# Side-chain swaps in a minibinder against an archaeal HTH arsR-type domain-containing protein

Target, an HTH arsR-type domain-containing protein from Archaea: MANTKTQLIVRKGGGAEEQELVELAKLCRMMKLMSERDTDATLAQVLKTMLEHSRSQPVGGSELSKMSGLNRITVIHHMKRLESAGFVRRQETKYVLRVQSAEEMLLEFRKEMEREFEQMDELAREIDRFFDEESRPGARVEIRRVREKKF

Starting minibinder: MSERELEELLDELVRELERLIRELRSEREISMRVRPFMGSSLFGIAMYRMVKSSSSSASPEKRKRALRAIIRYLRREIGILREQLREIRRQ

Backbone model:
Amino acid sequence: MANTKTQLIVRKGGGAEEQELVELAKLCRMMKLMSERDTDATLAQVLKTMLEHSRSQPVGGSELSKMSGLNRITVIHHMKRLESAGFVRRQETKYVLRVQSAEEMLLEFRKEMEREFEQMDELAREIDRFFDEESRPGARVEIRRVREKKF
Amino acid sequence: MSERELEELLDELVRELERLIRELRSEREISMRVRPFMGSSLFGIAMYRMVKSSSSSASPEKRKRALRAIIRYLRREIGILREQLREIRRQ
């Protein structure tokens, strides 16, 4: 089984840019943008390049290849993955970011997880009703829910 | 529907959902469109098993209400996982 994390650790003394890539790659793995098949951090490199240089402007694959130092086939491959994940939009032959920061990426992921938890919460309330009939009246309405989507 | 009929349906839904989870795990290619830990599906199955195994002879109507809520939940999960699997396999 290949292990991808050792190369970034070896370059730890190289400064803030290498640390930023390490942290971005960790975020990408947490969000499942990168998997065990990603034996390196090239997806994170492509994303970092876009965040640094092309946040609001469309960029072509060849231009992104030059800026990132990665070959064009690799760049296009990762851009398609980012497009499928909803972080990039295609404009004809160019790509544009839909998020402006790692924080915005995390926010979009969090919104999706929150919708899933809302469905789970609703089911949990029905199951609790099944088990806890005699103590139900008024006891727990205010403490069982996240405060945001309550209506 | 009787409680027995609801449970027979739920057993079928659980088997289908477990099958879908296994198929998605074997695909190895994961994207944002595939749920990262199947936690919501496993939660639904656990809730069914809890209700099914309870010795609670609470009123049949309350038990049926819980079973119907689980059925609705599991059908939604199955639909989501089927779509995710279809998307992965279309290329």
């Amino acid at each position: 089984m290949a292990n991808t994390k050792t190369q970034l650790i070896v370059r730890k003394g190289g400064g803030a840019e290498e640390q930023e890539l390490v942290e971005l790659a960790k975020l990408c793995r947490m969000m499942k943008l990168m998997s065990e098949r990603d034996t390196d951090a090239t997806l994170a490199q492509v994303l970092k390049t876009m965040l640094e240089h092309s946040r609001s402007q469309p960029v072509g694959g060849s231009e992104l290849s030059k800026m990132s130092g990665l070959n064009r086939i690799t760049v296009i491959h990762h851009m398609k993955r980012l497009e499928s994940a909803g972080f990039v939009r295609r404009q004809e032959t160019k790509y544009v970011l839909r998020v402006q920061s790692a924080e915005e990426m995390l926010l979009e992921f969090r919104k999706e997880m929150e919708r899933e938890f809302e469905q789970m919460d609703e089911l949990a309330r029905e199951i609790d009703r099944f088990f806890d009939e005699e103590s139900r009246p008024g006891a727990r309405v205010e403490i069982r829910r996240v405060r945001e989507k309550k209506f | 529907m009787s409680e027995r009929e609801l449970e027979e349906l739920l057993d079928e839904l659980v088997r289908e959902l477990e099958r879908l989870i296994r198929e998605l795990r074997s695909e190895r290619e994961i994207s944002m469109r595939v749920r990262p830990f199947m936690g919501s599906s496993l939660f639904g199955i656990a809730m069914y098993r809890m209700v099914k195994s309870s010795s609670s002879s609470a009123s049949p109507e309350k038990r049926k209400r819980a079973l119907r809520a689980i059925i609705r939940y599991l059908r939604r999960e199955i639909g989501i996982l089927r779509e995710q699997l279809r998307e992965i396999r279309r290329q």

All structures and outcomes here are computed, with each verdict resting on a prediction and none on a laboratory measurement.

## 1. R63K

With R63K, predicted binding is essentially unchanged. Arg63, in binder helix 3, rests against target Phe130, and lysine does the same. Both have a long aliphatic stem that can lie against a ring, so the guanidinium group appears dispensable. The starting design remains the incumbent.

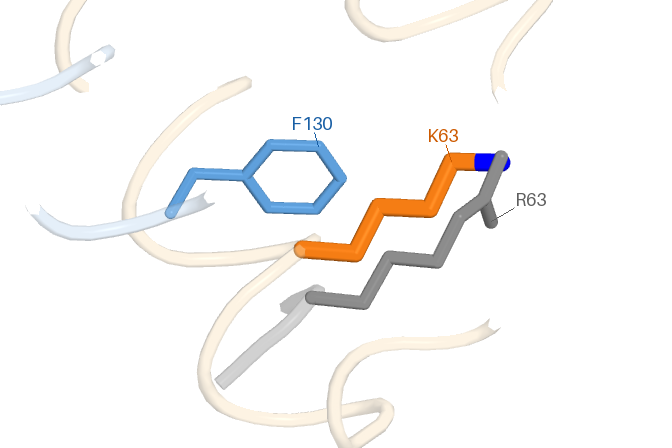
Close-up of R63K beside target Phe130, with the old side chain in gray, the new one in orange and target residues in blue. Each close-up shows one of several predicted models, with close polar atoms joined by dashes; the text follows the consensus of the predictions, so the two can differ.

## 2. F37H and E87I

Together, F37H and E87I are predicted to improve binding greatly. In binder helix 2, Phe37 lies against target Met113, whereas His37 hydrogen-bonds to target Glu112 and Glu116. In helix 3, Glu87 has no lasting partner, but Ile87 settles against target Lys80, Glu83 and Ser84.

Elsewhere, binder Glu29 gains a salt bridge to target Arg81, while binder Arg35 loses one to target Glu116. Histidine plausibly suits the acidic patch, and isoleucine may cover nearby side-chain stems without adding a charge next to target Glu83. Their shares cannot be separated, and both are carried forward.

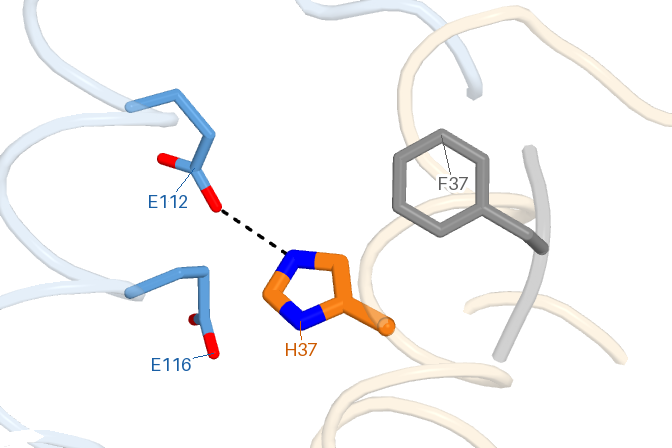
F37H with target Glu112 and Glu116, the old binder laid onto the new pose.

## 3. Q84F

The Q84F mutant is a better predicted binder than the incumbent. Gln84, in binder helix 3, hydrogen-bonds to target Ser84, while phenylalanine only grazes that residue and target Glu112, which does little to explain the gain. The benefit may be indirect: binder Arg33 now reaches target Phe109, and binder His37 nestles against target Glu112 and Met113, although binder Ile87 leaves target Lys80. Phe84 is kept.

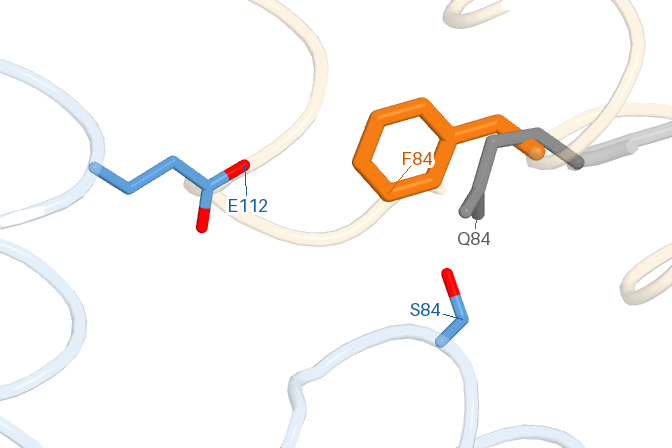
Q84F shown with target Ser84 and Glu112.

## 4. S31A, M47Q and I70T

Combining S31A, M47Q and I70T makes the modelled interaction much weaker, and the binder can no longer be placed reliably. In the incumbent, loop residue Ser31 hydrogen-bonds to the backbone of target Ser84. Met47 in binder helix 2 covers target Leu123 and Ile127, and Ile70 in helix 3 also meets target Ile127.

Alanine removes a hydroxyl, while glutamine and threonine bring polar groups to a hydrophobic surface. Any of these could contribute, and none is kept.

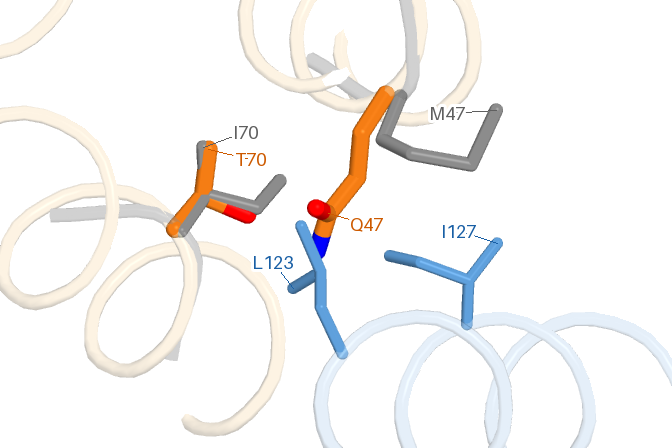
M47Q and I70T with target Leu123 and Ile127, the mutant laid onto the earlier design's pose.

## 5. Y73I

Y73I is predicted to impair binding severely. Tyr73, in binder helix 3, spans target Gln119, Met120 and Leu123, whereas isoleucine misses Met120. Binder Arg33 and His37 also lose the contacts with target Phe109 and Met113 that came with Q84F. A short, branched side chain probably cannot replace the reach and flat face of a ring, so the incumbent stands.

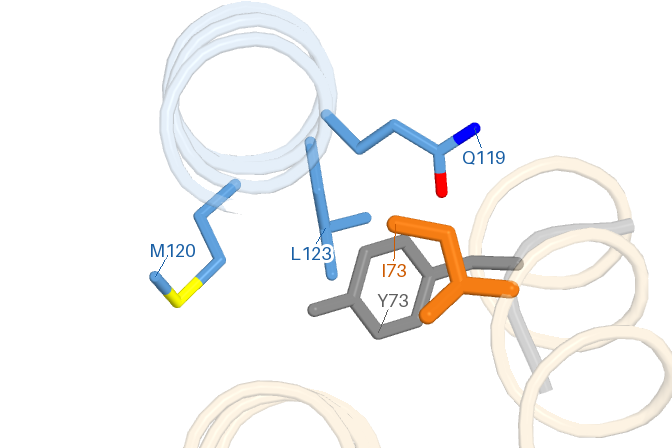
Y73I next to target Gln119, Met120 and Leu123.

## 6. E29K, S31N and R33N

The mutant carrying E29K, S31N and R33N is far inferior by the score and yields no trustworthy complex. In the incumbent's loop, Glu29 forms a salt bridge with target Arg81, and Ser31 bonds to the backbone of target Ser84. Arg33, in binder helix 2, pairs with target Glu112 and lies along target Ala85, Gly86 and Phe109.

Lysine would face a like charge, and asparagine at 33 lacks arginine's length and charge. Both are plausible costs, but neither can be separated from the bulkier residue at 31. The mutant is discarded.

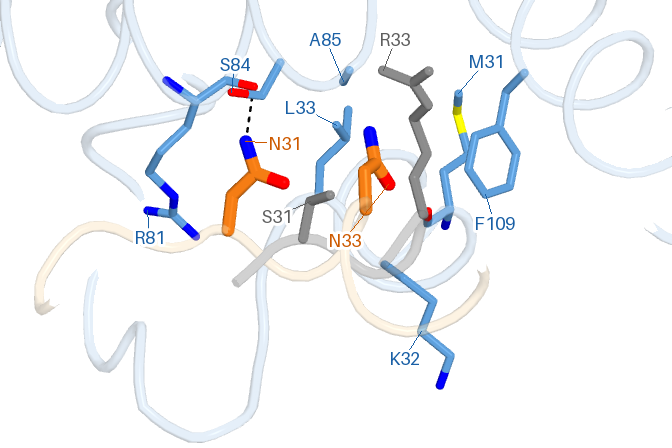
R33N and S31N among target Met31, Lys32, Leu33, Arg81, Ser84, Ala85 and Phe109.

## 7. R90G

R90G reduces predicted binding. Binder Arg90, in the C-terminal loop, forms a salt bridge with target Glu83 and a backbone hydrogen bond to target Lys80, and it leans on the target's own Arg90 despite their like charges. Glycine holds no persistent contact. Losing the charge and loosening the backbone probably free this end of the chain, and the arginine stays.

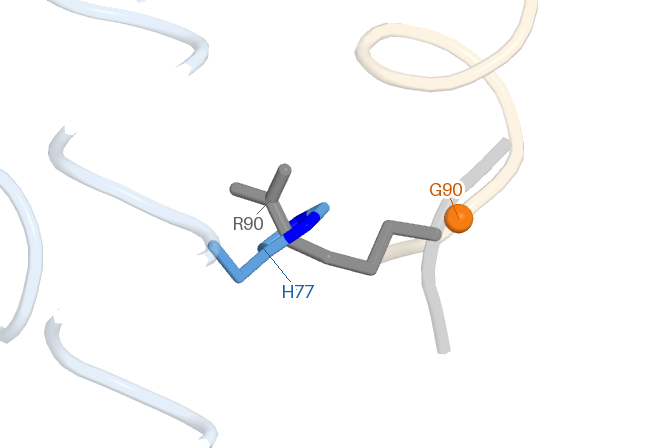
R90G with target His77, the old binder laid onto the new pose.

## 8. S54Q

After S54Q, the modelled interaction is about as strong as before. Ser54, in binder helix 2, touches target Phe131, and the longer glutamine reaches target Phe130 as well. A polar amide probably gains little from these rings, and the swap is not adopted.

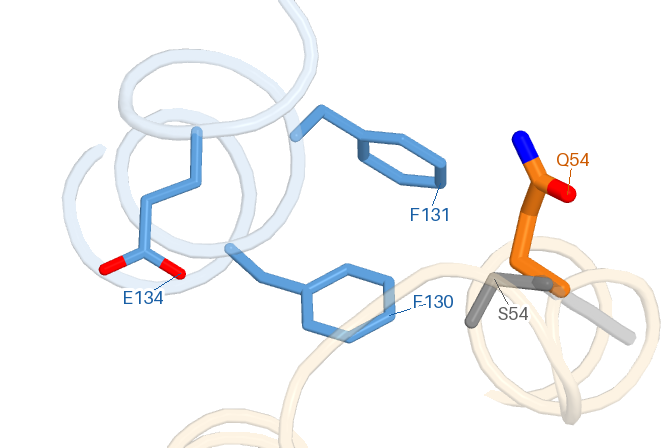
S54Q alongside target Phe130, Phe131 and Glu134.

## 9. I87Y

I87Y gives a much poorer predicted binder. Ile87, in binder helix 3, fits against target Glu83 and Ser84; tyrosine hydrogen-bonds to Glu83 but loses Ser84. The backbone bond from binder Arg90 to target Lys80 also disappears, as do the contacts of binder Arg33 with target Phe109 and binder His37 with target Met113. The ring may be too bulky here, disturbing more than its hydrogen bond repays. Ile87 is retained.

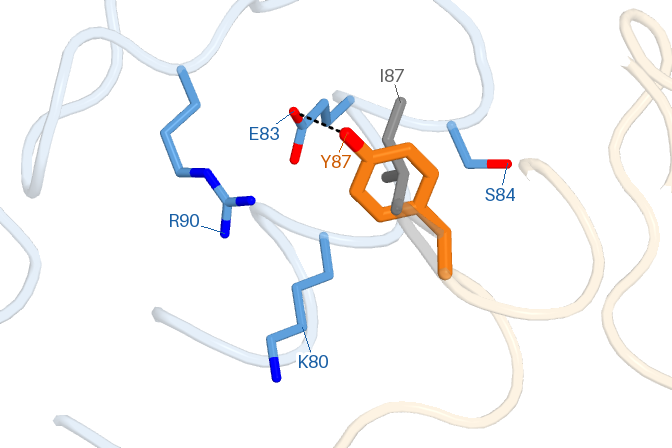
I87Y with target Lys80, Glu83, Ser84 and Arg90.

## 10. R65K and I87S

With R65K and I87S, both in binder helix 3, predicted binding is sharply reduced. Arg65 forms a salt bridge with target Glu126 and rests on target Arg129, but lysine merely brushes Glu126. Ser87 keeps only a faint contact with target Ser84 and none with Glu83.

Either swap could be responsible. Taken with I87Y, the result is consistent with a preference for a medium-sized nonpolar residue at 87. The incumbent is unchanged.

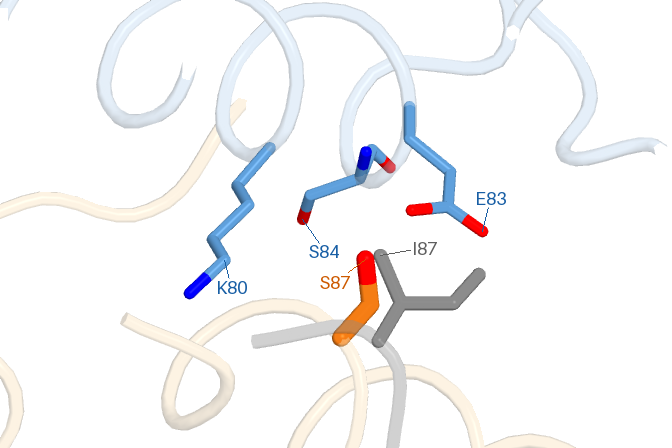
I87S beside target Lys80, Glu83 and Ser84.

## 11. E29A

The modelled interaction gets weaker with E29A. Alanine in this binder loop gives up the salt bridge to target Arg81 and only skims target Arg81 and Ser84. This single swap suggests that the carboxylate is useful, in keeping with the earlier mutant containing E29K. Glu29 stays.

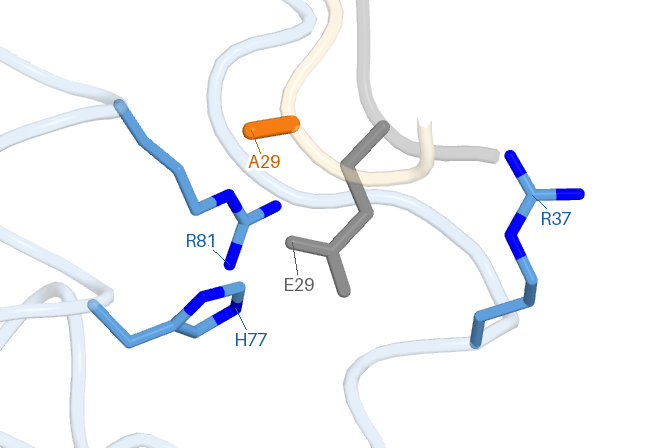
E29A with target Arg37, His77 and Arg81.

## 12. I70T and Y73Q

I70T and Y73Q together are predicted to impair binding heavily, leaving the binder's position uncertain. In the incumbent's helix 3, Ile70 meets target Ile127, and Tyr73 covers target Gln119, Met120 and Leu123. Smaller, more polar residues would probably shield this largely hydrophobic stripe poorly. I70T appears only in combinations, so its own cost is unknown. Neither swap is kept.

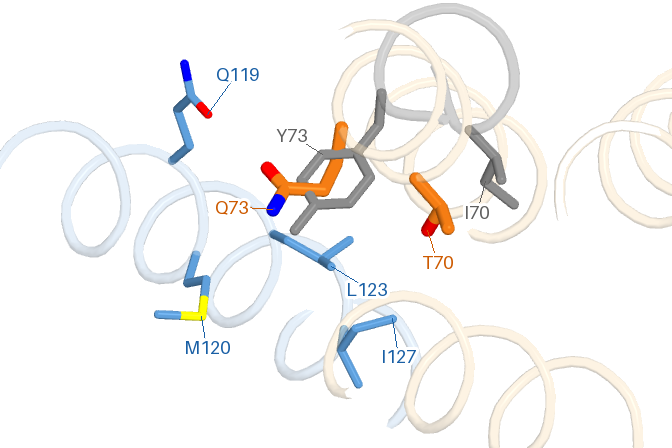
Y73Q and I70T with target Gln119, Met120, Leu123 and Ile127.

## 13. P36F

P36F is superior to the incumbent by the score. Pro36, in binder helix 2, touches only target Met113, while phenylalanine extends across target Met113, Glu116 and Phe117. The ring probably buries more nonpolar surface, and removing proline may also favor the helix.

In the neighboring binder loop, Glu29 gains a hydrogen bond to target His77, and Ser31 loses its bond to the backbone of target Ser84. This mutant becomes the incumbent.

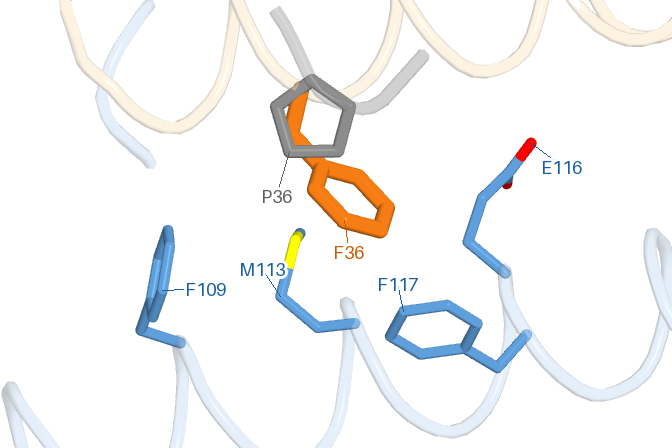
P36F among target Phe109, Met113, Glu116 and Phe117.

## 14. M32D, S56V and Y73F

Predicted binding is improved by the combination of M32D, S56V and Y73F. In binder helix 2, Met32 lies against target Met31, Lys32 and Phe109. Asp32 instead sits against target Lys32 and Met34 and forms a backbone-to-backbone hydrogen bond with Met34. Binder Arg33 gains a bond to the backbone of target Met31, and binder Glu29 a backbone bond to target Arg81.

Position 56, also in helix 2, has no consistent target contact with either residue. Phe73 in helix 3 preserves the tyrosine's contacts, suggesting that the hydroxyl is unnecessary. The rearrangement around Asp32 is a plausible source of the gain, though no swap is isolated. All three are carried forward.

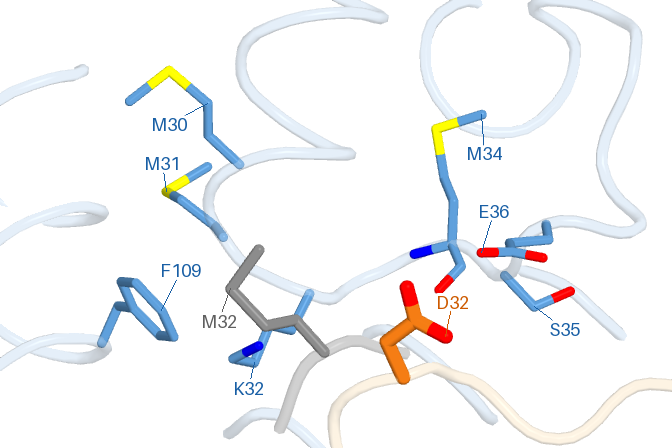
M32D with target Met30, Met31, Lys32, Met34, Ser35, Glu36 and Phe109.

## 15. E29D

E29D leaves predicted binding at about the same level. By now, binder Glu29 hydrogen-bonds to target His77 and lies near the like charge of target Asp38. The shorter aspartate trades these for a salt bridge with target Arg37 and keeps the backbone bond to target Arg81. Either acid seems able to find a partner here, and the incumbent keeps glutamate.

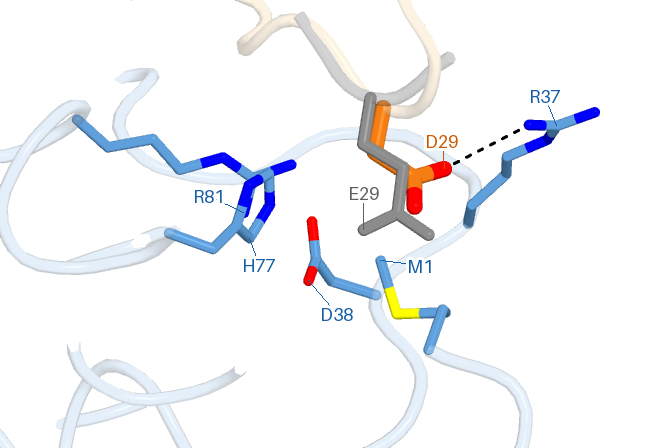
E29D with target Met1, Arg37, Asp38, His77 and Arg81.

## 16. D32L, R35E and F73Y

The D32L, R35E and F73Y mutant is a far poorer predicted binder. In binder helix 2, Leu32 returns to methionine-like contacts with target Met31, Lys32 and Phe109, and its backbone bond moves from target Met34 to Met31. Glu35 forms a salt bridge with target Lys32, where Arg35 has no stable partner. Tyr73 in helix 3 matches the phenylalanine's contacts.

The hydrogen bonds that binder Glu29 and Arg33 gained in trial 14 are lost, although Glu29 recovers a salt bridge with target Arg81. Disruption of that arrangement may outweigh the added salt bridges, but no single swap can be blamed. None is kept.

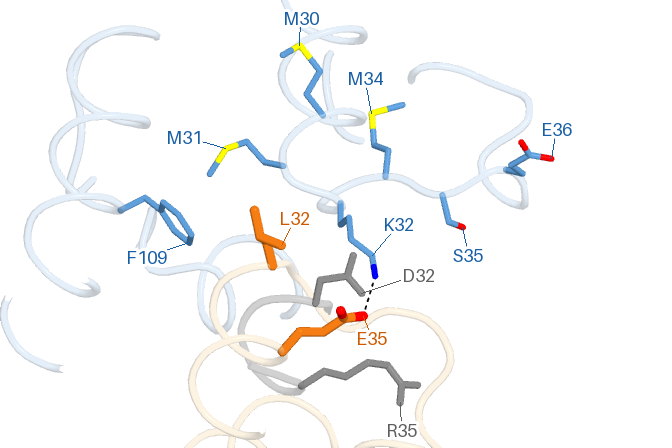
D32L and R35E with target Met30, Met31, Lys32, Met34, Ser35, Glu36 and Phe109.

## The final design and what the target favors

The best design is the mutant from trial 14. It carries M32D, P36F, F37H, S56V, Y73F, Q84F and E87I, has a confidently modelled interface, and is predicted to bind far better than the start.

Final sequence: MSERELEELLDELVRELERLIRELRSEREISDRVRFHMGSSLFGIAMYRMVKSSSVSASPEKRKRALRAIIRFLRREIGILREFLRIIRRQ

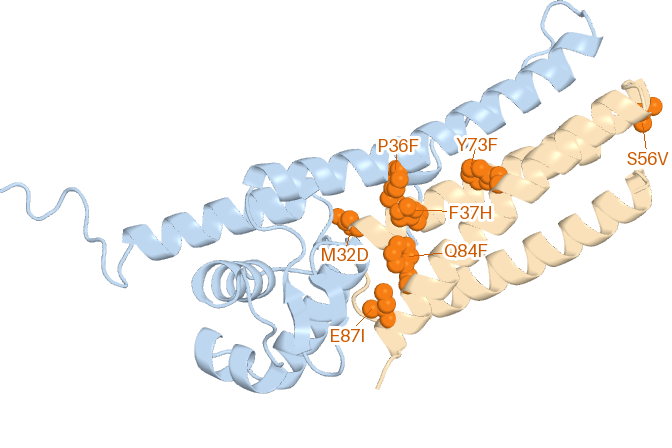
The whole final complex, with the target in pale blue, the binder in pale orange and side chains that differ from the start as orange spheres.

The predictions favor nonpolar cover along the target helix from Met113 to Phe131. Aromatic rings suit binder position 36, against target Met113 and Phe117, and position 73, against target Met120 and Leu123. Binder Phe43, Met47, Met50, Val51 and Ile70 complete this surface, though none is tested alone. Phenylalanine is also favored at binder 84, for less evident reasons.

Around this core, the favored design places binder Arg33 and His37 by target Glu112, binder Arg65 by target Glu126, and binder Arg90 by target Glu83. It has an acid at 29 near target His77 and Arg81, and a medium-sized nonpolar residue at 87. Asp32, with its backbone bonded to target Met34, is supported only in combination. Binder positions 54 and 63 tolerate the swaps tried.

The predictions argue against losing the ring at 73, enlarging 87 to tyrosine, or stripping the charged side chains from 29 and 90. Combinations that put polar residues on the hydrophobic stripe also fare badly, and an added hydrogen bond or salt bridge is no assurance of a predicted gain when neighboring contacts are lost.